# Side-chain swaps in a minibinder against a plasmid stabilization system protein

The binder covered a patch of the target, a plasmid stabilization system protein, that ran from a strand across two helices and the loop between them. Leucines and a tyrosine offered nonpolar surface there, bordered by lysines.

Target sequence: MQKGMLFLIPYGVMAVNDFKERYTKDFLKDLKKIKSDFSLQERLKSKIQEILKNPYHYKSLRNVLKNRRRTHISSFVLIFEVIDSEGVVAFHVFKHHDEVY

Starting binder, 78 residues: VSRLLSLLMRFTSNLSWSELIDIFEDLLEYAEEGLLNKREVREIRRRRKKQVNDEDKGLFEQMVDIIEEELDEIEEQQ

The two are predicted to dock like this:
Amino acid sequence: MQKGMLFLIPYGVMAVNDFKERYTKDFLKDLKKIKSDFSLQERLKSKIQEILKNPYHYKSLRNVLKNRRRTHISSFVLIFEVIDSEGVVAFHVFKHHDEVY
Amino acid sequence: VSRLLSLLMRFTSNLSWSELIDIFEDLLEYAEEGLLNKREVREIRRRRKKQVNDEDKGLFEQMVDIIEEELDEIEEQQ
């Protein structure tokens, strides 16, 4: 442990330090839909920063995708995955809710 | 080639998310088709780094990383 405790990132014990963002190819392709919506882009940037500070605050998906979590920005769903061993949040999906459900 | 040069100039001269988003898929497609080379990608990265604030830097760098990965895959197939 850092104060007499053991932090073992490879064992899934997370450090409460800043997570880094990772954008997947699919996530970056999803962003094309908002290329002209500056206000939505700014809200997404802000939401990403909130997620990096406390990614476990958000609801987990069900079934086999239990490592993925979701939130909403306007009518869009943002899906991401917390990779504790790397200290990373991987962003996978940014789609209108009609395309997800 | 003129279209590719135009896209490269936009990508290197443009600092906003919206413009990066707008041209990313086109550049990725060029890379997948073997119409973009690693020297061009290194130049894009060099020019952009001098102009990017922290907020946009992560998006740009990861887009370039993905494009480079496509080029690496093409080289491995040859």
């Amino acid at each position: 442990m850092q104060k007499g405790m053991l932090f073992l990132i490879p064992y899934g014990v997370m450090a409460v330090n800043d997570f880094k963002e990772r954008y997947t190819k699919d996530f970056l392709k999803d962003l094309k839909k908002i290329k002209s919506d500056f206000s939505l882009q700014e809200r997404l940037k802000s939401k990403i920063q909130e997620i990096l500070k406390n990614p476990y605050h958000y609801k987990s998906l069900r079934n086999v995708l239990k490592n993925r979590r979701r939130t909403h920005i306007s009518s869009f769903v943002l899906i991401f995955e917390v990779i504790d061993s790397e200290g990373v949040v991987a962003f996978h999906v940014f789609k209108h809710h009609d395309e997800v459900y | 080639v003129s279209r590719l040069l135009s896209l490269l100039m936009r990508f290197t001269s443009n600092l906003s998310w919206s413009e990066l988003i707008d041209i990313f898929e086109d550049l990725l497609e060029y890379a997948e088709e073997g119409l973009l080379n690693k020297r061009e990608v290194r130049e894009i990265r060099r020019r952009r780094k001098k102009q990017v604030n922290d907020e946009d830097k992560g998006l740009f760098e990861q887009m370039v990383d993905i494009i480079e990965e496509e080029l690496d895959e093409i080289e491995e197939q040859q």

All structures here were computed, and each verdict reflects a prediction about the interface rather than a measured affinity.

The binder's second helix lay along target L28, L31, K32 and K35. Its fourth helix met the strand at target E21 to Y23 and formed salt bridges with target K25 and K45. Each variant was made from the best design so far and compared with it.

## R45→S + G58→P + Q62→E

Binder R45 had no lasting target contact, G58 grazed the strand, and Q62 hydrogen-bonded to the backbone of target E21 and Y23. The combination was predicted to be strongly deleterious. The binder could not be placed reliably; proline may have disrupted the fourth helix, and glutamate lacks glutamine's hydrogen-bond donor.

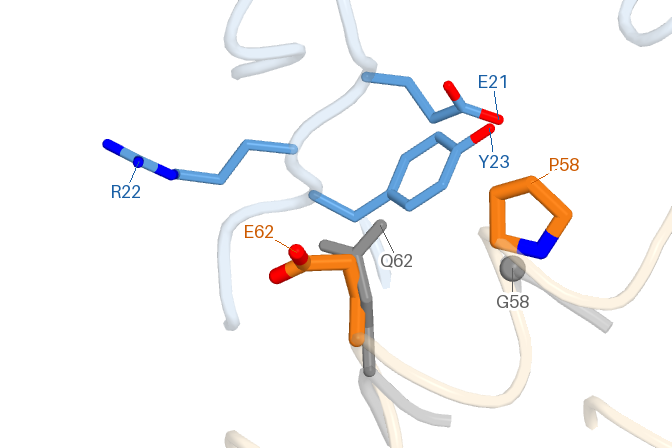
Q62→E and G58→P beside target E21, R22 and Y23, with old side chains gray, new ones orange and target residues blue. The close-ups each come from a single predicted structure, whose polar contacts are dashed; the text counts only contacts that most of the models share.

## S18→M + F24→W + E25→D

Binder S18 touched target F38 and Q41, F24 rested on target L28, and E25 paired with target K32. By the model, this variant was less likely to bind. The methionine reached target L31 and I34, the tryptophan added K25, and the aspartate bridged K29 and K32. Losses elsewhere, including binder D56's salt bridge to target K45, may have outweighed these gains.

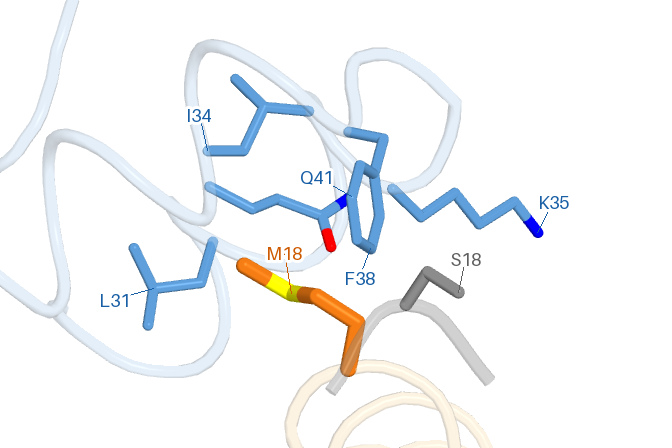
S18→M among target L31, I34, K35, F38 and Q41.

## L59→M

Binder L59 leaned on target Y23. Methionine was predicted to be beneficial and was carried forward. It kept Y23 and also reached target L28 and L31, suggesting that a longer, flexible side chain filled this nonpolar patch better.

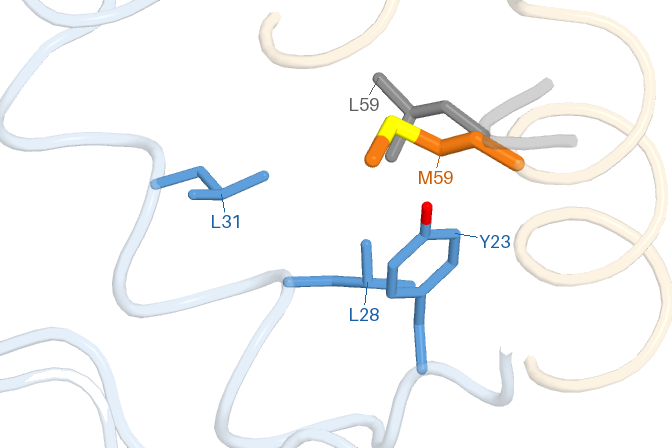
L59→M with target Y23, L28 and L31.

## I21→E + F24→Q + E25→Y

Binder I21 sat against target L31, K32 and K35, F24 against target L28, and E25 against target K32. The model made binding far less likely and settled on no clear arrangement. Putting polar groups over the target's leucines was a plausible cause.

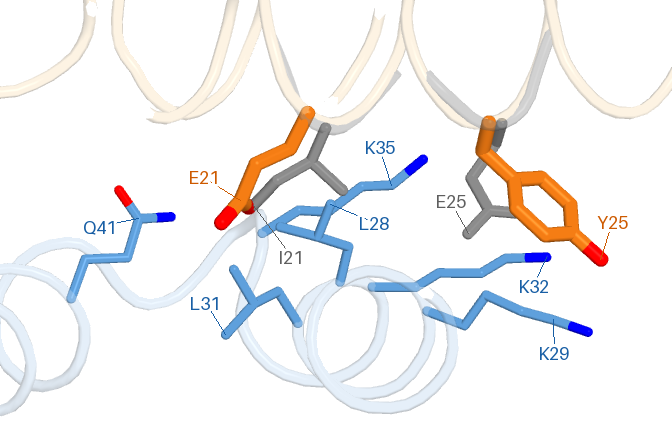
E25→Y and I21→E, laid onto the earlier design's pose, near target L28, L31, K32 and K35.

## M59→A

Binder M59 spanned target Y23, L28 and L31. Trimming it to alanine was predicted to be severely deleterious. No dependable complex emerged, probably because a methyl group left the patch unfilled.

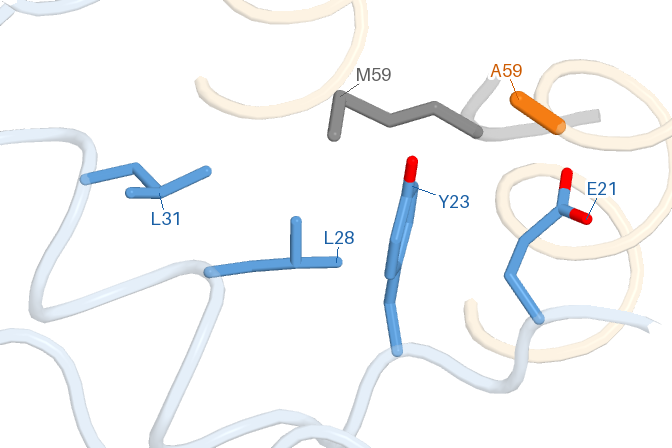
M59→A facing target E21, Y23, L28 and L31.

## E25→R + E55→D + Q62→N

Binder E25 touched target K32, E55 paired with target K45, and Q62 held the strand backbone. This variant was much less likely to bind, by the model. The binder shifted, the aspartate lost K45, and the asparagine kept the bond to target Y23 but not E21. Shorter side chains may have lacked reach, while arginine put positive charge beside a lysine.

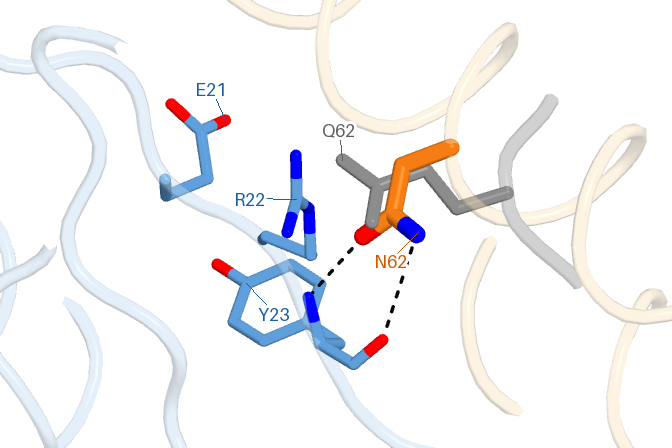
Q62→N alongside target E21, R22 and Y23.

## E25→S

Binder E25 lay against target K32. The swap was deleterious in the prediction. Serine still touched K32, but binder S18 and D22 lost their polar links to target K35, so glutamate may have helped seat the helix against the loop.

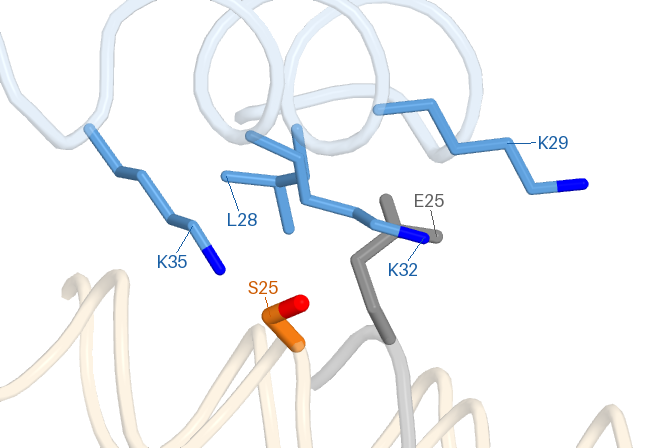
E25→S near target L28, K29, K32 and K35.

## I21→L

Binder I21 nestled among target L31, K32 and K35. Its isomer left the design far less likely to bind, according to the model. Leucine kept L31 and K32 but missed K35, and binder S18 lost its hydrogen bond to target Q41. The site apparently depended on shape as well as hydrophobicity.

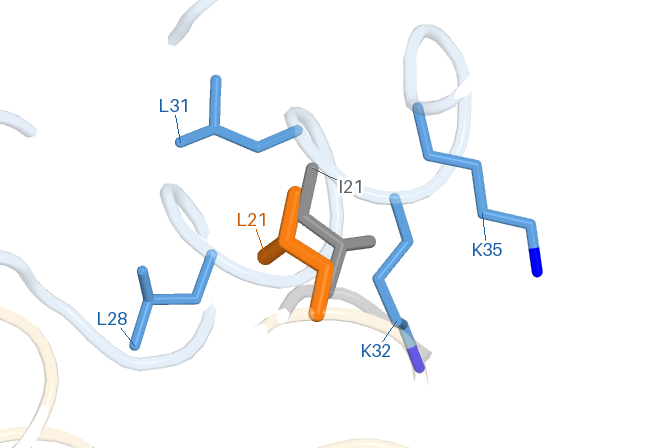
I21→L with target L28, L31, K32 and K35.

## I21→V + F24→I + L28→E

Binder I21 met target L31, K32 and K35, F24 covered target L28, and the binder's own L28 touched target K25 and K29. The predicted effect was strongly deleterious, with no trustworthy docking. Together the swaps probably removed too much nonpolar surface from the second helix.

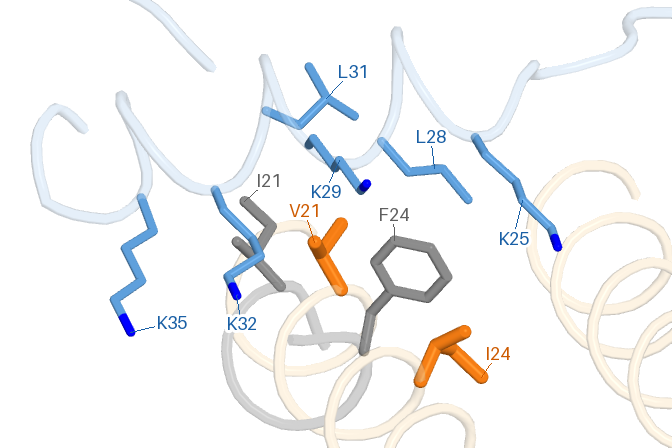
I21→V and F24→I opposite target K25, L28, L31, K32 and K35.

## D22→E + F24→Y + D56→N

Binder D22 and D56 formed salt bridges with target K35 and K45, respectively, and F24 lay on target L28. Modelled binding became much less likely. Tyrosine kept L28 and added target K32, but both bridges disappeared. Their loss may have been the cost, although binder E25 picked up K35.

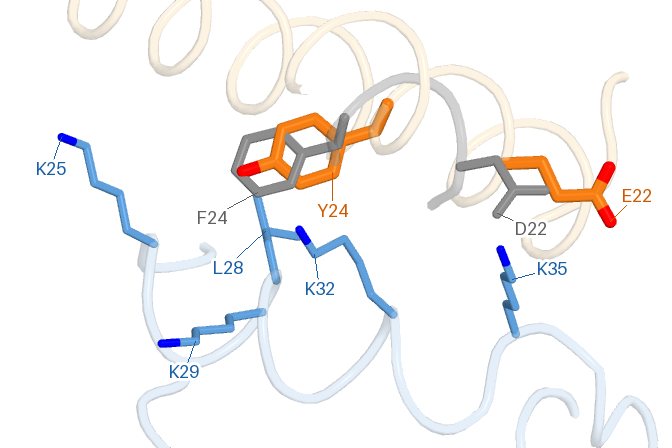
F24→Y and D22→E near target L28, K32 and K35.

## E25→W

Binder E25 contacted target K32. Tryptophan was predicted to be highly deleterious. It spread over target L28, K29 and K32, while binder L28 lost target K29 and Q62 lost its bond to target Y23. The bulky ring may have nudged more useful contacts apart.

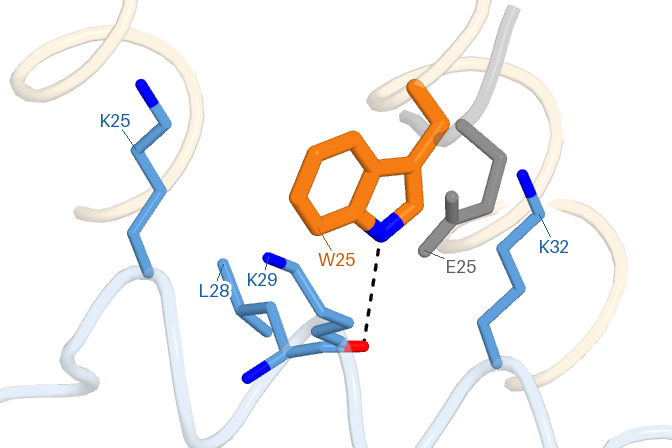
E25→W beside target K25, L28, K29 and K32.

## L7→I + S18→G + Q62→D

Binder L7 made no consistent target contact, S18 hydrogen-bonded to target Q41 and the K35 backbone, and Q62 bonded to the strand. The model judged this variant far less likely to bind. Isoleucine stayed out of contact, glycine only brushed the target, and aspartate kept just the Y23 backbone bond. Lost hydrogen bonds on both helices were a likely reason.

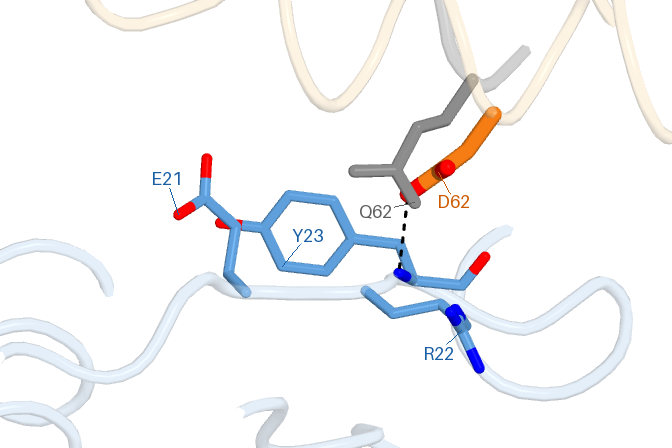
Q62→D next to target E21, R22 and Y23.

## F24→R + M59→A + E70→R

Binder F24 and M59 shared target L28, M59 also met target Y23 and L31, and E70 paired with target K25. The swaps were predicted to be very deleterious, leaving the binder's position uncertain. M59→A had done as much alone, so any harm from arginines near the target's lysines could not be separated out.

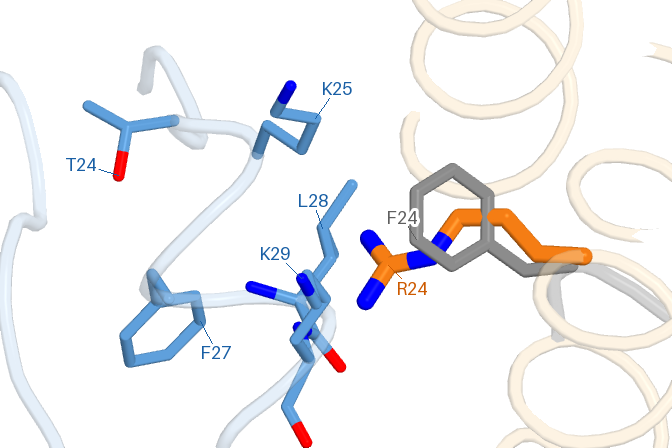
F24→R, laid onto the earlier design's pose, near target K25, F27, L28 and K29.

## W17→F

Binder W17 pressed against target L31, Q41, L44 and K45. Phenylalanine was predicted to be neutral, and the swap was not kept. It lost only L44, suggesting that a smaller aromatic ring sufficed.

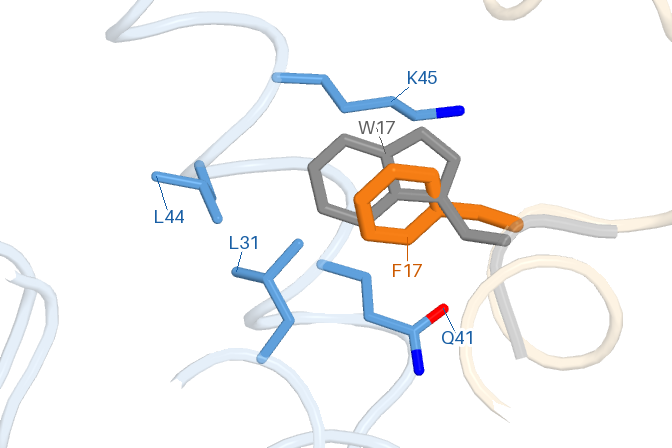
W17→F among target L31, Q41, L44 and K45.

## W17→F + K50→P + I66→V

Binder W17 again started against target L31, Q41, L44 and K45; K50, in the third helix, had no stable target contact, and I66 touched target K25. By the model, this variant was more likely to bind, and all three swaps were carried forward. Phenylalanine retained Q41 and K45, proline stayed off the interface, and valine touched target L28 as well as K25. Binder F24 gained target K29 and Q62 gained packing against target Y23, though binder E55 approached the like-charged target E42. A subtle reseating may have helped, but no single swap could be credited.

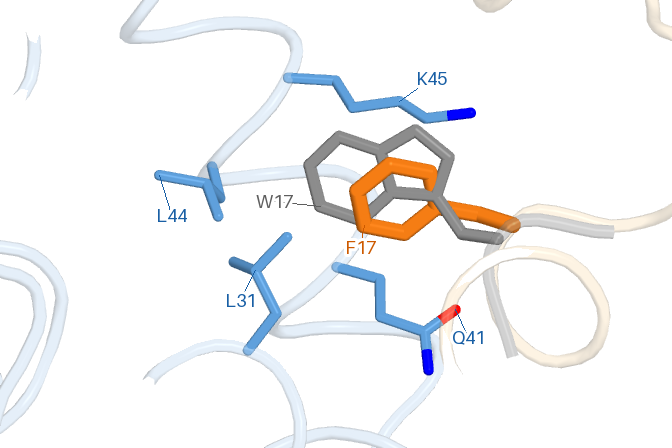
W17→F in this combination, with target L31, Q41, L44 and K45.

## E25→S

In the updated design, binder E25 still rested on target K32. Serine was again predicted to be deleterious. It kept K32, but binder S18 and D22 once more lost their links to target K35, supporting an indirect role for glutamate.

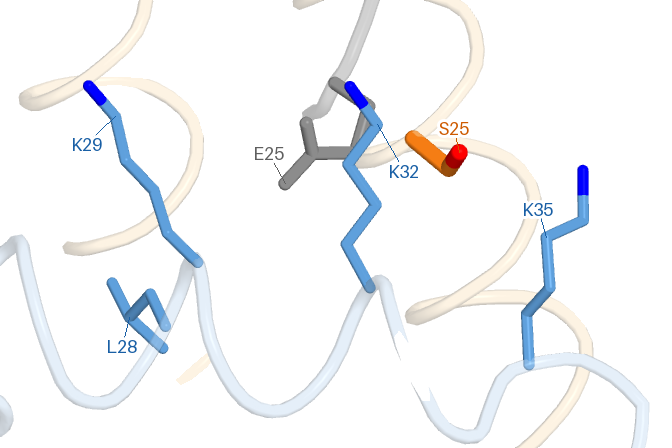
E25→S with target L28, K29, K32 and K35.

## E19→D

Binder E19, on the second helix, had no persistent target partner. The swap was neutral by the model and was not adopted. Aspartate found no partner either, which probably explained the indifference.

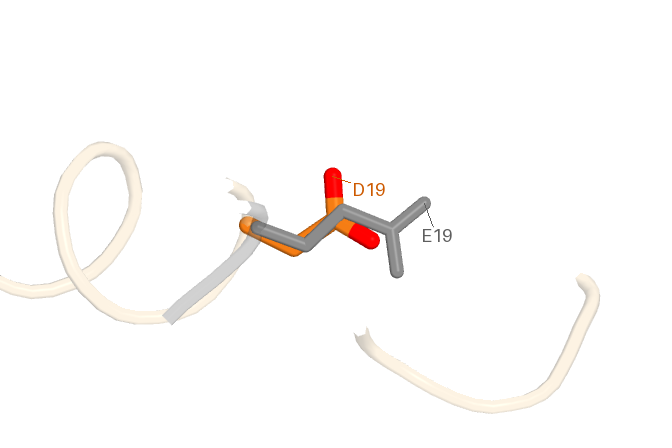
E19→D, with no target residue close enough to draw.

## The resulting design

The best design overall carried W17→F + K50→P + L59→M + I66→V. The model placed its interface confidently and made it far more likely to bind than the start.

Final sequence: VSRLLSLLMRFTSNLSFSELIDIFEDLLEYAEEGLLNKREVREIRRRRKPQVNDEDKGMFEQMVDVIEEELDEIEEQQ

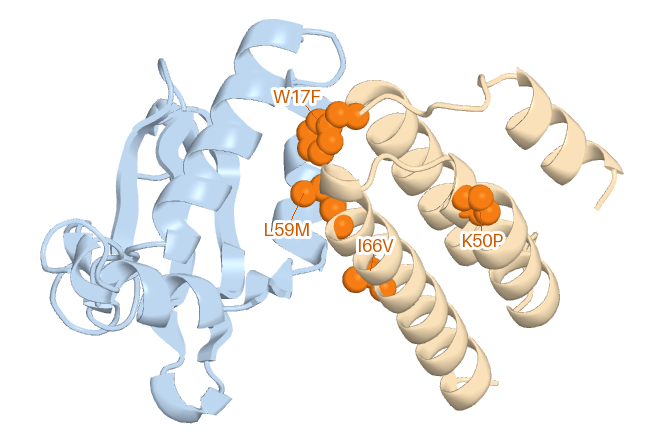
The whole final complex, target pale blue and binder pale orange, with side chains that differ from the start as orange spheres.

## What the predictions favored

The predictions favored well-fitted nonpolar side chains over target Y23, L28 and L31: methionine at binder position 59 and isoleucine at 21, supported by F24 and M63. Position 17 accepted tryptophan or phenylalanine, while valine at 66 and proline at 50 were favored only as part of a combination.

Around that core, the preferred designs kept binder Q62 on the strand backbone, S18 by the loop and E25 beside target K32, with acidic D22 facing target K35, E55 and D56 facing K45, and E70 facing K25. Of these polar positions, only 25 was tested alone. The predictions argued against alanine at 59, leucine at 21, and serine or tryptophan at 25. Less directly, they also argued against proline within the fourth helix, shortened polar contacts, and positive charge facing the target's lysines.